Q: The target is a type II toxin-antitoxin system VapC family toxin from Gracilimonas, possibly a single domain of it: MTGDLKVIDASLALKWAVNEEHSEEALSLLDELDVFICPEVFYLEIDAVLTKRVRIRELEAQEAKEIKNNFRALPCKLISHSQIDEIAFDLSTSFNISYFDALYLSTALKFNTVVQTADVRFFNALQNTEYKNHIEKLQGV

The starting nanobody, numbered sequentially along its chain, is: QVQLVETGGGLVQPGGSLRLSCTASGFTLPIFAMTWYRQAPGKQRELVAVIYVVGGSTNYTDSVRGRFTISRDNTKNMVYLQMNSLKPEDTAVYYCNVNGSSSWGQGTQVTVSS

In silico complex, binder last:
């Protein structure tokens, strides 16, 4: 059961809440999942995007708060930062991926599963590494 | 427990109109989007239309764009599909869904035939 759970990164999950390119594909993925795994950075990234969209007037503050609460209500197996931070640091200093991306990869490694991402740069960065089978790109991206 | 009830289907001539309704109850997850899908005999279920709860934006599959309109009742967990200019290729069982979940109702049959 736990081995079937996937790590979802913020790039993909944000497409559930806003109508943007590939949101249809992202919603189809949600249909396939009962519960997903995420590190604590998942919520930090979502909130950072939501608050920025309010500051640049793309989203009303009350709408952003509603989206934030909806994400908090999803069934996520939340992985504490301390469980993955050292592995993530080593990955980010060894490969050309950001520390935030490394936190998702570290979570996938810990649970022997994959990151589902809409971030093409993150996906491409791993294709010539031993980690290529721990990341999957959202269909259509 | 999640329950989805679709109504409003029927037999209609090409060029006609139908309005489908769906009620959703028993869900425990927040609703991001409500959708209509359809499934013709021998085919896979396909997305028809989606409406996003926050902001109310919509999207449609190309074959229905301009002919179908998805809407929802803001005070209830109800979603509607207004189908105009119906064509024989629109014949299918229509299903509503919440968040693309694995829970489905019985659907409502739409048949477009001369």
């Amino acid at each position: 059961m736990t081995g079937d759970l996937k790590v979802i990164d913020a790039s993909l999950a944000l497409k559930w809440a806003v109508n943007e390119e590939h949101s249809e594909e992202a919603l189809s993925l949600l249909d396939e999942l009962d519960v997903f795994i995420c590190p604590e950075v998942f919520y930090l990234e979502i909130d950072a995007v939501l608050t920025k969209r309010v500051r640049i007037r793309e989203l009303e503050a009350q709408e952003a708060k509603e989206i934030k609460n909806n994400f908090r209500a999803l069934p996520c197996k939340l992985i504490s930062h301390s469980q993955i931070d050292e592995i993530a640091f080593d990955l980010s200093t060894s490969f050309n991926i950001s520390y935030f991306d490394a936190l998702y990869l570290s979570t996938a490694l810990k649970f022997n599963t994959v990151v589902q991402t809409a971030d093409v740069r993150f996906f491409n960065a791993l294709q010539n590494t031993e980690y290529k089978n721990h990341i999957e790109k959202l269909q259509g991206v | 427990q999640v329950q989805l009830v679709e109504t409003g289907g029927g037999l209609v001539q090409p060029g006609g109109s139908l309005r489908l309704s769906c009620t959703a109850s028993g869900f425990t997850l927040p609703i991001f989007a409500m959708t209509w899908y359809r499934q013709a005999p021998g085919k896979q279920r396909e997305l028809v239309a989606v409406i996003y709860v926050v902001g109310g934006s919509t999207n449609y599959t190309d074959s229905v764009r301009g002919r179908f309109t998805i809407s929802r009742d803001n005070t209830k967990n109800m979603v509607y599909l207004q189908m105009n200019s119906l064509k024989p290729e629109d014949t299918a069982v229509y299903y509503c869904n919440v968040n693309g979940s694995s829970s489905w109702g019985q659907g409502t049959q739409v048949t477009v035939s001369s």

A: All the structures and binding outcomes here come from computation, and none is a measurement.

Q: The first mutant is Gly55→Asp, in the binder's CDR2, where the glycine only grazes the target's Glu63. Does it improve predicted recognition of the target?

A: Yes, predicted recognition improves, and this becomes the current lead. Asp55 also only grazes Glu63, so its own contacts don't explain the gain. Elsewhere, binder Tyr52 now meets target Ser23 and binder Asn99 meets target Leu30, which may reflect a small shift in seating.

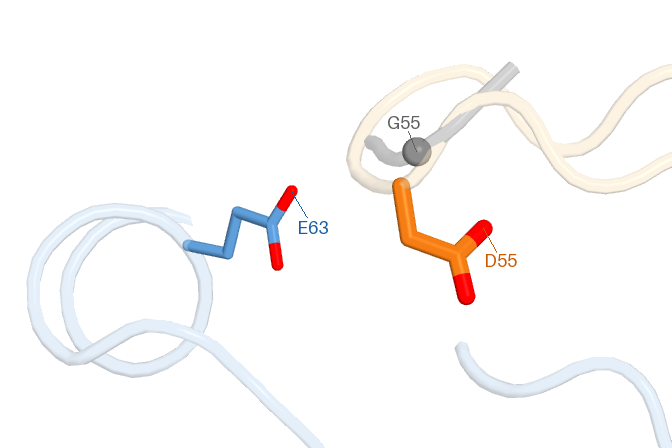
Gly55→Asp beside target Glu63, with the old side chain in gray, the new one in orange and target residues in blue. Dashes in these pictures mark polar contacts in a single prediction; only those that persist from model to model count as bonds in the text.

Q: Next door, binder Val54 rests against target Glu63, Glu66 and Ile67. Would Val54→Asp be expected to bind less well than the current lead?

A: Yes, much weaker binding is predicted, and no reliable pose emerges. Aspartate probably puts a negative charge between two glutamates while giving up valine's nonpolar contact with the isoleucine.

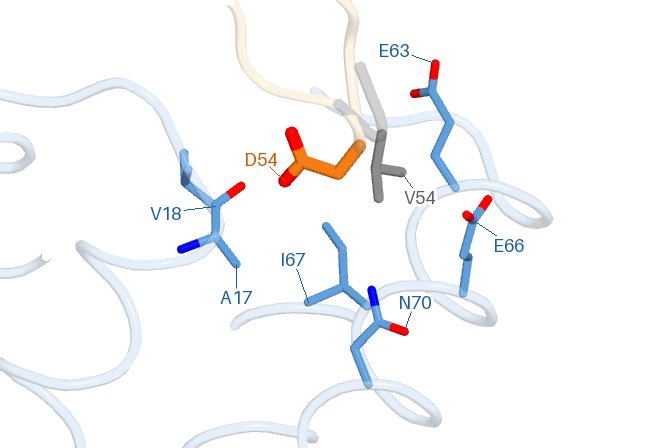
Val54→Asp laid onto the earlier design's pose, near target Glu63, Glu66 and Ile67.

Q: Tyr52, also in CDR2, lies against target Asn19, Ser23 and Leu27. Is predicted binding gained or reduced with Tyr52→Trp?

A: Gained, in the prediction, so the tryptophan joins the current lead. It keeps those contacts, adds target Ala17 and Val18, and hydrogen-bonds to the backbone of target Trp16. Binder Ser57 also bonds to target Asn19. The larger indole probably fills this patch better, with a ring NH to anchor it.

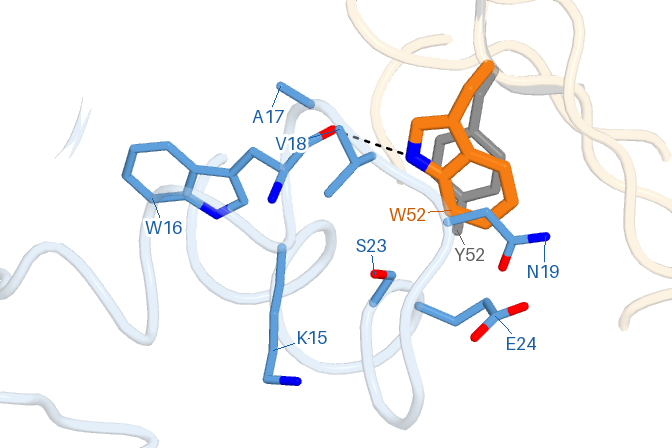
Tyr52→Trp among target Trp16, Ala17, Val18, Asn19 and Ser23.

Q: In CDR3, Asn99 touches target Leu30. Would dropping Asn99→Lys from the panel mean missing a better predicted binder?

A: No, drop it; predicted binding declines sharply. Lys99 forms a salt bridge with target Asp31 and a hydrogen bond to the backbone of target Leu27, and a few contacts appear elsewhere. But binder Leu29 leaves target Pro75, and binder Ser57 and Ser102 lose hydrogen bonds to target Asn19 and Asp31. Accommodating the long side chain may cost more than the salt bridge returns.

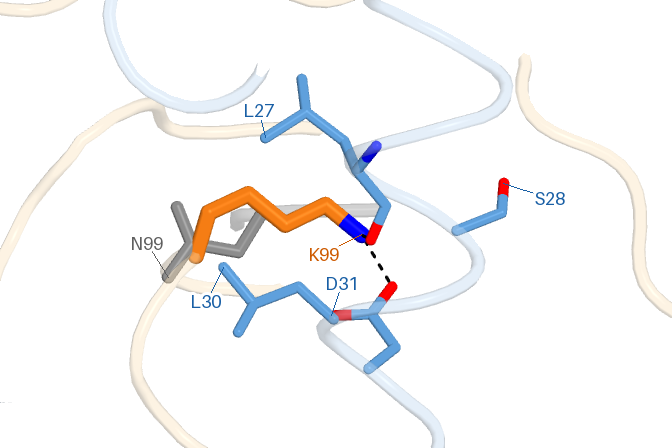
Asn99→Lys near target Leu27, Leu30 and Asp31.

Q: Further along CDR3, Ser102 hydrogen-bonds to target Asp31 through both backbone and side chain. Is Ser102→Asn bad news for predicted binding?

A: No, the prediction is neither good nor bad, and the current lead stands. Asn102 makes both kinds of bond, so one small polar residue seems to stand in for another.

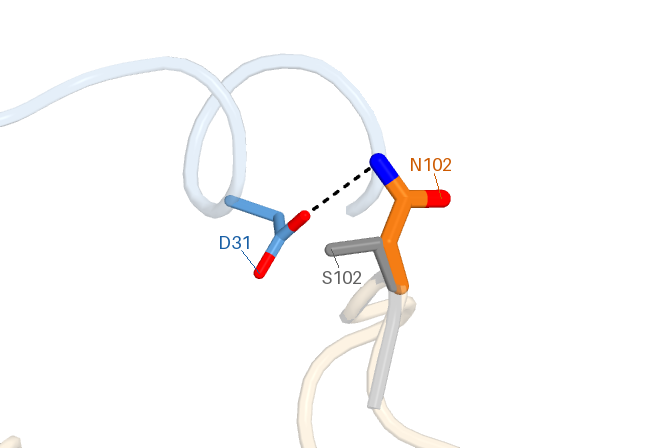
Ser102→Asn beside target Asp31.

Q: Ser102→Arg replaces that same serine, with its two bonds to target Asp31. Is this mutant predicted to bind more strongly?

A: No, it appears comparable, so serine stays. Arg102 keeps the backbone bond and forms salt bridges with target Asp31 and Glu32. These may be too exposed to water to bring a net benefit.

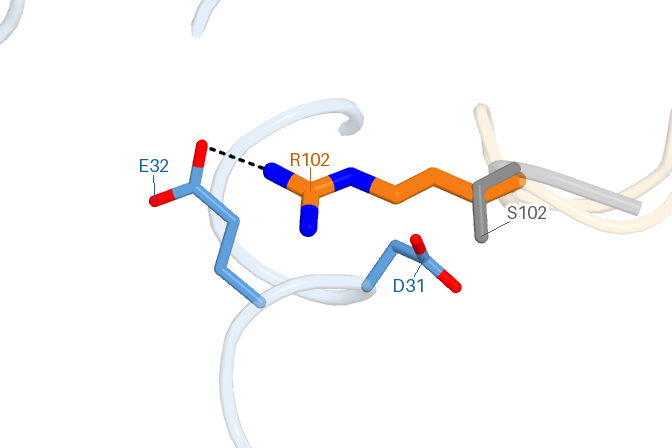
Ser102→Arg with target Asp31 and Glu32.

Q: Back in CDR2, Thr58 makes a backbone hydrogen bond to target Asn19. Does Thr58→Phe confer improved recognition in the model?

A: Yes, modelled recognition improves, and Phe58 is carried forward. The backbone bond persists, but the ring makes no contact with the target. Framework Lys76 now reaches target Glu66, while binder Ala33 leaves target Leu27 and binder Ser57 loses its bond to Asn19. The benefit is probably indirect, perhaps through how CDR2 is held.

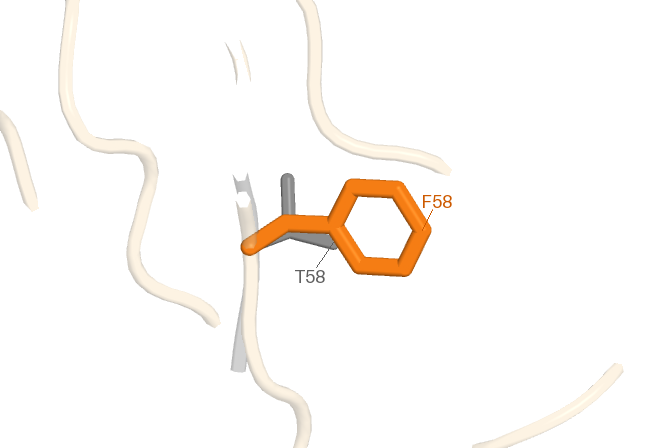
Thr58→Phe, with no target residue close enough to be drawn.

Q: With Phe58 in place, binder Asn99 still touches target Leu30. Would Asn99→Lys be expected to bind less well than this current lead?

A: Yes, weaker binding is predicted. Lys99 again touches target Leu27 and pairs with target Asp31. Despite some new contacts elsewhere, binder Asp55 leaves target Leu59, binder Lys76 leaves target Glu66, and binder Ser102 again loses its backbone bond to Asp31. On both backgrounds, lysine seems to unsettle the surrounding interface.

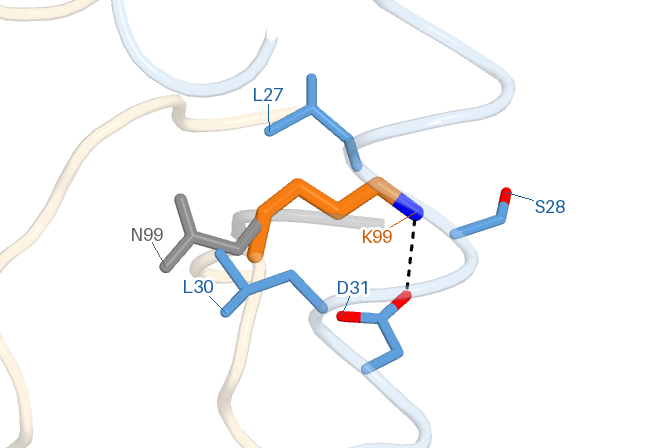
Asn99→Lys near target Leu27, Ser28, Leu30 and Asp31.

Q: In the current lead, Ser102 holds target Asp31 by its backbone alone. Is predicted binding gained or reduced with Ser102→Asn here?

A: Neither; it is predicted to be essentially unchanged, and the replacement is set aside. Asn102 keeps the backbone bond and adds a side-chain bond to Asp31, which apparently counts for little.

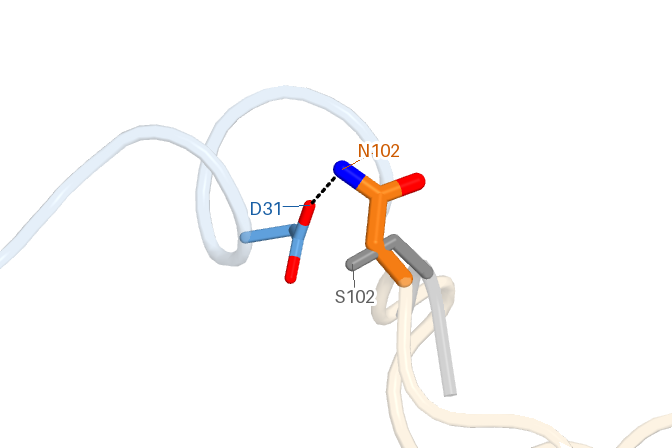
Ser102→Asn next to target Asp31.

Q: In CDR1, Phe32 sits against target Trp16, Ala17, Leu30, Asn70 and Leu74. If Phe32→Ser leaves the panel, do we miss a better predicted binder?

A: No, let it go; predicted binding falls steeply, with no trustworthy pose. Those target residues form a largely hydrophobic pocket, which a small polar serine would presumably leave unfilled.

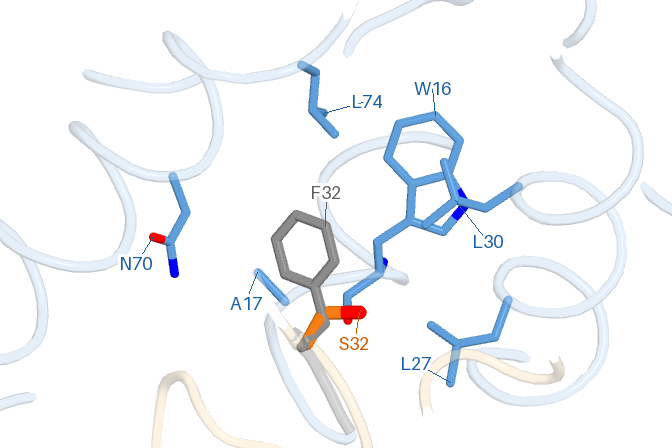
Phe32→Ser laid onto the earlier design's pose, amid target Trp16, Ala17, Leu30, Asn70 and Leu74.

Q: Ser102→Ala removes the hydroxyl from the binder serine whose backbone bonds to target Asp31. Is that bad news for modelled binding?

A: No, modelled binding is about the same, and the current lead is unchanged. Ala102 keeps the backbone bond. So do serine, asparagine and arginine, which suggests the side chain matters little here.

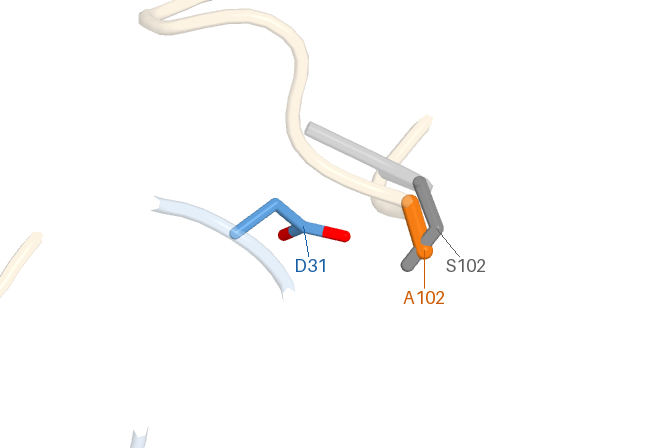
Ser102→Ala beside target Asp31.

Q: Binder Trp52 bonds to the backbone of target Trp16 and touches Ala17, Val18, Asn19, Ser23 and Leu27. Is the reversion Trp52→Tyr predicted to bind more strongly?

A: No, it is predicted to bind more weakly, so tryptophan stays. Tyrosine retains only target Val18, Asn19 and Ser23, without the hydrogen bond, and binder Lys76 slips off target Glu66. This supports the idea that the indole's size and NH suit the site.

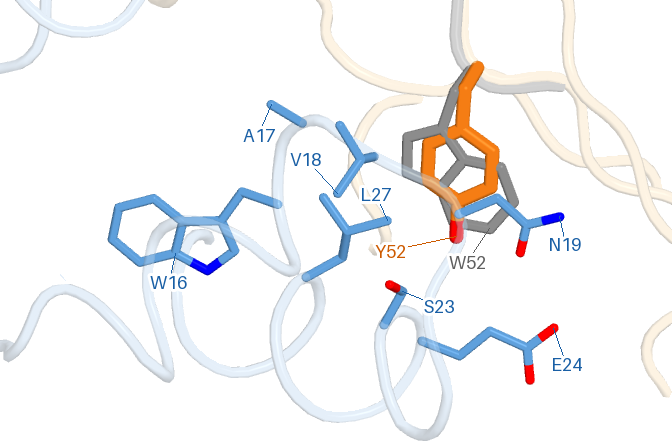
Trp52→Tyr among target Trp16, Ala17, Val18, Asn19, Ser23 and Leu27.

Q: Binder Asp55 now leans on target Leu59. Does Asp55→Lys improve predicted recognition?

A: No, predicted recognition worsens greatly. Lys55 makes a backbone hydrogen bond to target Glu63 but no salt bridge, and binder Lys76 loses its salt bridge with target Glu66. That loss may contribute, though the contacts don't fully explain why aspartate outdoes both glycine and lysine beside an acidic patch.

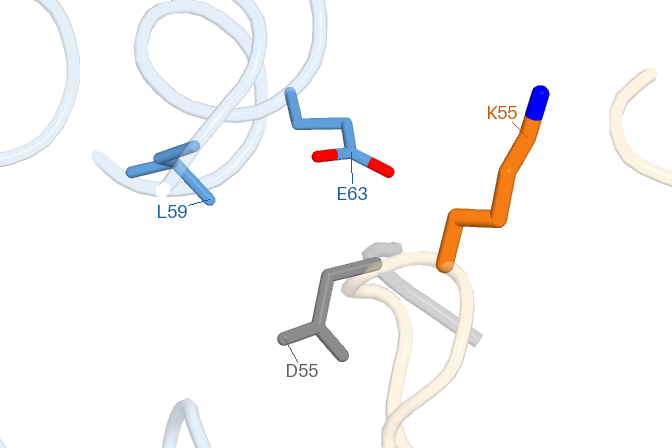
Asp55→Lys near target Leu59 and Glu63.

Q: Phe32→Glu replaces the binder ring that contacts target Trp16, Ala17, Leu30, Asn70 and Leu74. Would one anticipate poorer predicted binding than for the current lead?

A: Yes, far poorer binding is expected, and the model settles on no dependable pose. Glutamate lacks the ring's broad surface, and burying its charge among nonpolar residues is likely to be costly.

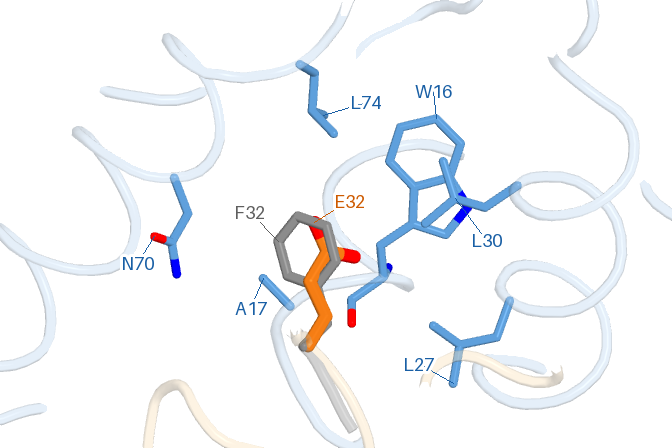
Phe32→Glu laid onto the earlier design's pose, amid target Trp16, Ala17, Leu30, Asn70 and Leu74.

Q: Binder Trp52 spans the target from Trp16 through Asn19, along with Ser23 and Leu27. Is predicted binding gained or reduced with Trp52→Thr?

A: Greatly reduced in the prediction, with no credible pose. Threonine is probably too short to cover the patch or reach the target backbone. The predicted order, tryptophan over tyrosine over threonine, follows side-chain size.

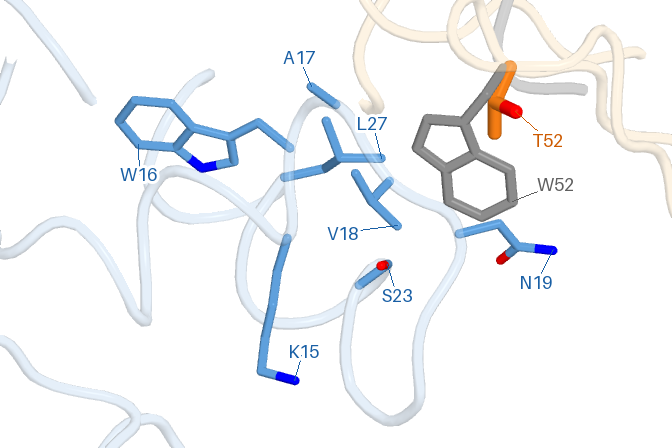
Trp52→Thr near target Trp16, Ala17, Val18, Asn19, Ser23 and Leu27.

Q: Binder Phe58 meets the target through its backbone bond to Asn19. Would leaving out Phe58→Leu mean missing a better predicted binder?

A: No, leave it out; predicted binding declines. Leu58 only brushes Asn19, and although binder Ser57 regains its bond there, the salt bridge from binder Lys76 to target Glu66 disappears. Phenylalanine may position this stretch better than leucine or threonine, but the contacts don't show how.

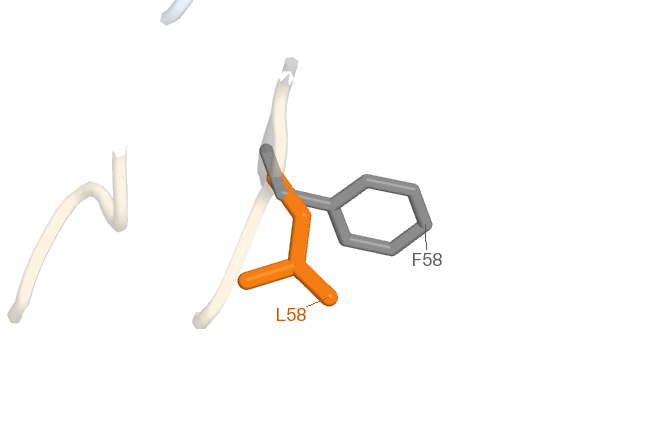
Phe58→Leu, with no target residue near enough to be shown.

Q: Phe32→Leu puts an aliphatic side chain where the binder's ring meets target Trp16, Ala17, Leu30, Asn70 and Leu74. Is that bad news for predicted binding?

A: Yes, the prediction is very bad news, again without a reliable pose. Since leucine fares badly along with serine and glutamate, hydrophobicity alone seems insufficient. The pocket probably needs the bulk and flat shape of the ring.

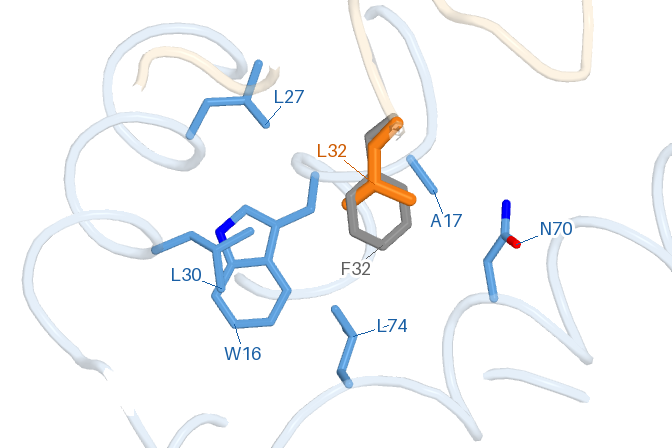
Phe32→Leu laid onto the earlier design's pose, amid target Trp16, Ala17, Leu30, Asn70 and Leu74.

Q: In CDR3, Gly100 only skims target Ser28 and Asp31. Is Gly100→Pro predicted to bind more strongly?

A: Yes, it is predicted to bind more strongly and becomes the current lead. Pro100 nestles against target Leu30. Binder Phe32 picks up target Phe71, binder Ala33 regains target Leu27, and binder Asn59 bonds to target Glu24, though a few contacts go, including binder Asp55 with target Leu59. Proline probably adds nonpolar surface while stiffening the loop.

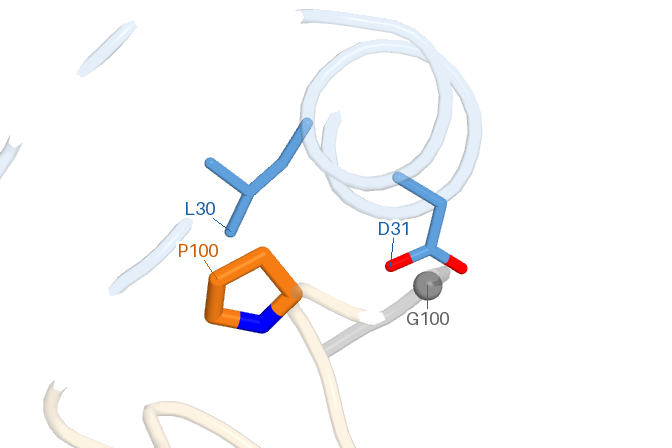
Gly100→Pro near target Leu30 and Asp31, with the old binder laid onto the new pose.

Q: Which design is best overall?

A: The one carrying Tyr52→Trp/Gly55→Asp/Thr58→Phe/Gly100→Pro. It is predicted to bind far better than the starting nanobody, with a confidently modelled interface.

Its sequence is: QVQLVETGGGLVQPGGSLRLSCTASGFTLPIFAMTWYRQAPGKQRELVAVIWVVDGSFNYTDSVRGRFTISRDNTKNMVYLQMNSLKPEDTAVYYCNVNPSSSWGQGTQVTVSS

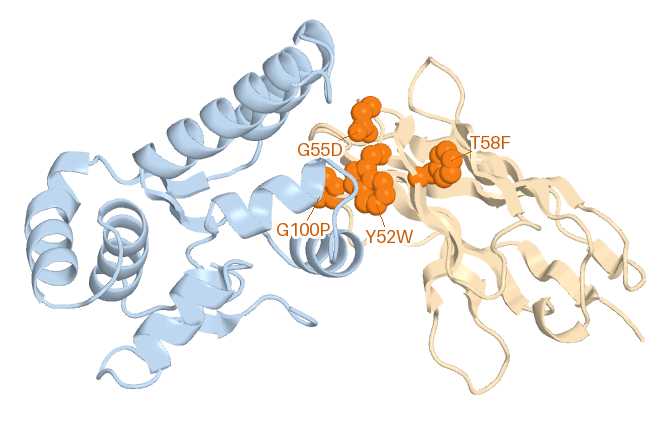
The whole final complex, with the target in pale blue, the binder in pale orange and the side chains that differ from the start as orange spheres.

Q: What does this target want from a binder?

A: The predictions favor two aromatic anchors. Binder Phe32 fills the pocket of target Trp16, Ala17, Leu30, Asn70, Phe71 and Leu74. Binder Trp52 covers target Ala17 through Asn19, Ser23 and Leu27, and bonds to the backbone of Trp16. Beside them, binder position 54 appears to want an uncharged side chain such as valine against target Glu63, Glu66 and Ile67.

Around that core, the predictions favor proline at binder position 100 against target Leu30, and asparagine at 99, which joins binder Asn97 and the backbone of Ser101 in bonding to target Asp31. Binder Asp55 and Phe58 are also favored, probably for indirect reasons, while position 102 tolerates every side chain tried.

On the binder, the predictions argue against smaller or nonaromatic residues at 32 and 52, aspartate at 54, lysine at 55 or 99, and leucine at 58. Shape and nonpolar fit appear to matter more than added charge pairs, since none of the replacements that form a salt bridge with target Asp31 improves predicted binding.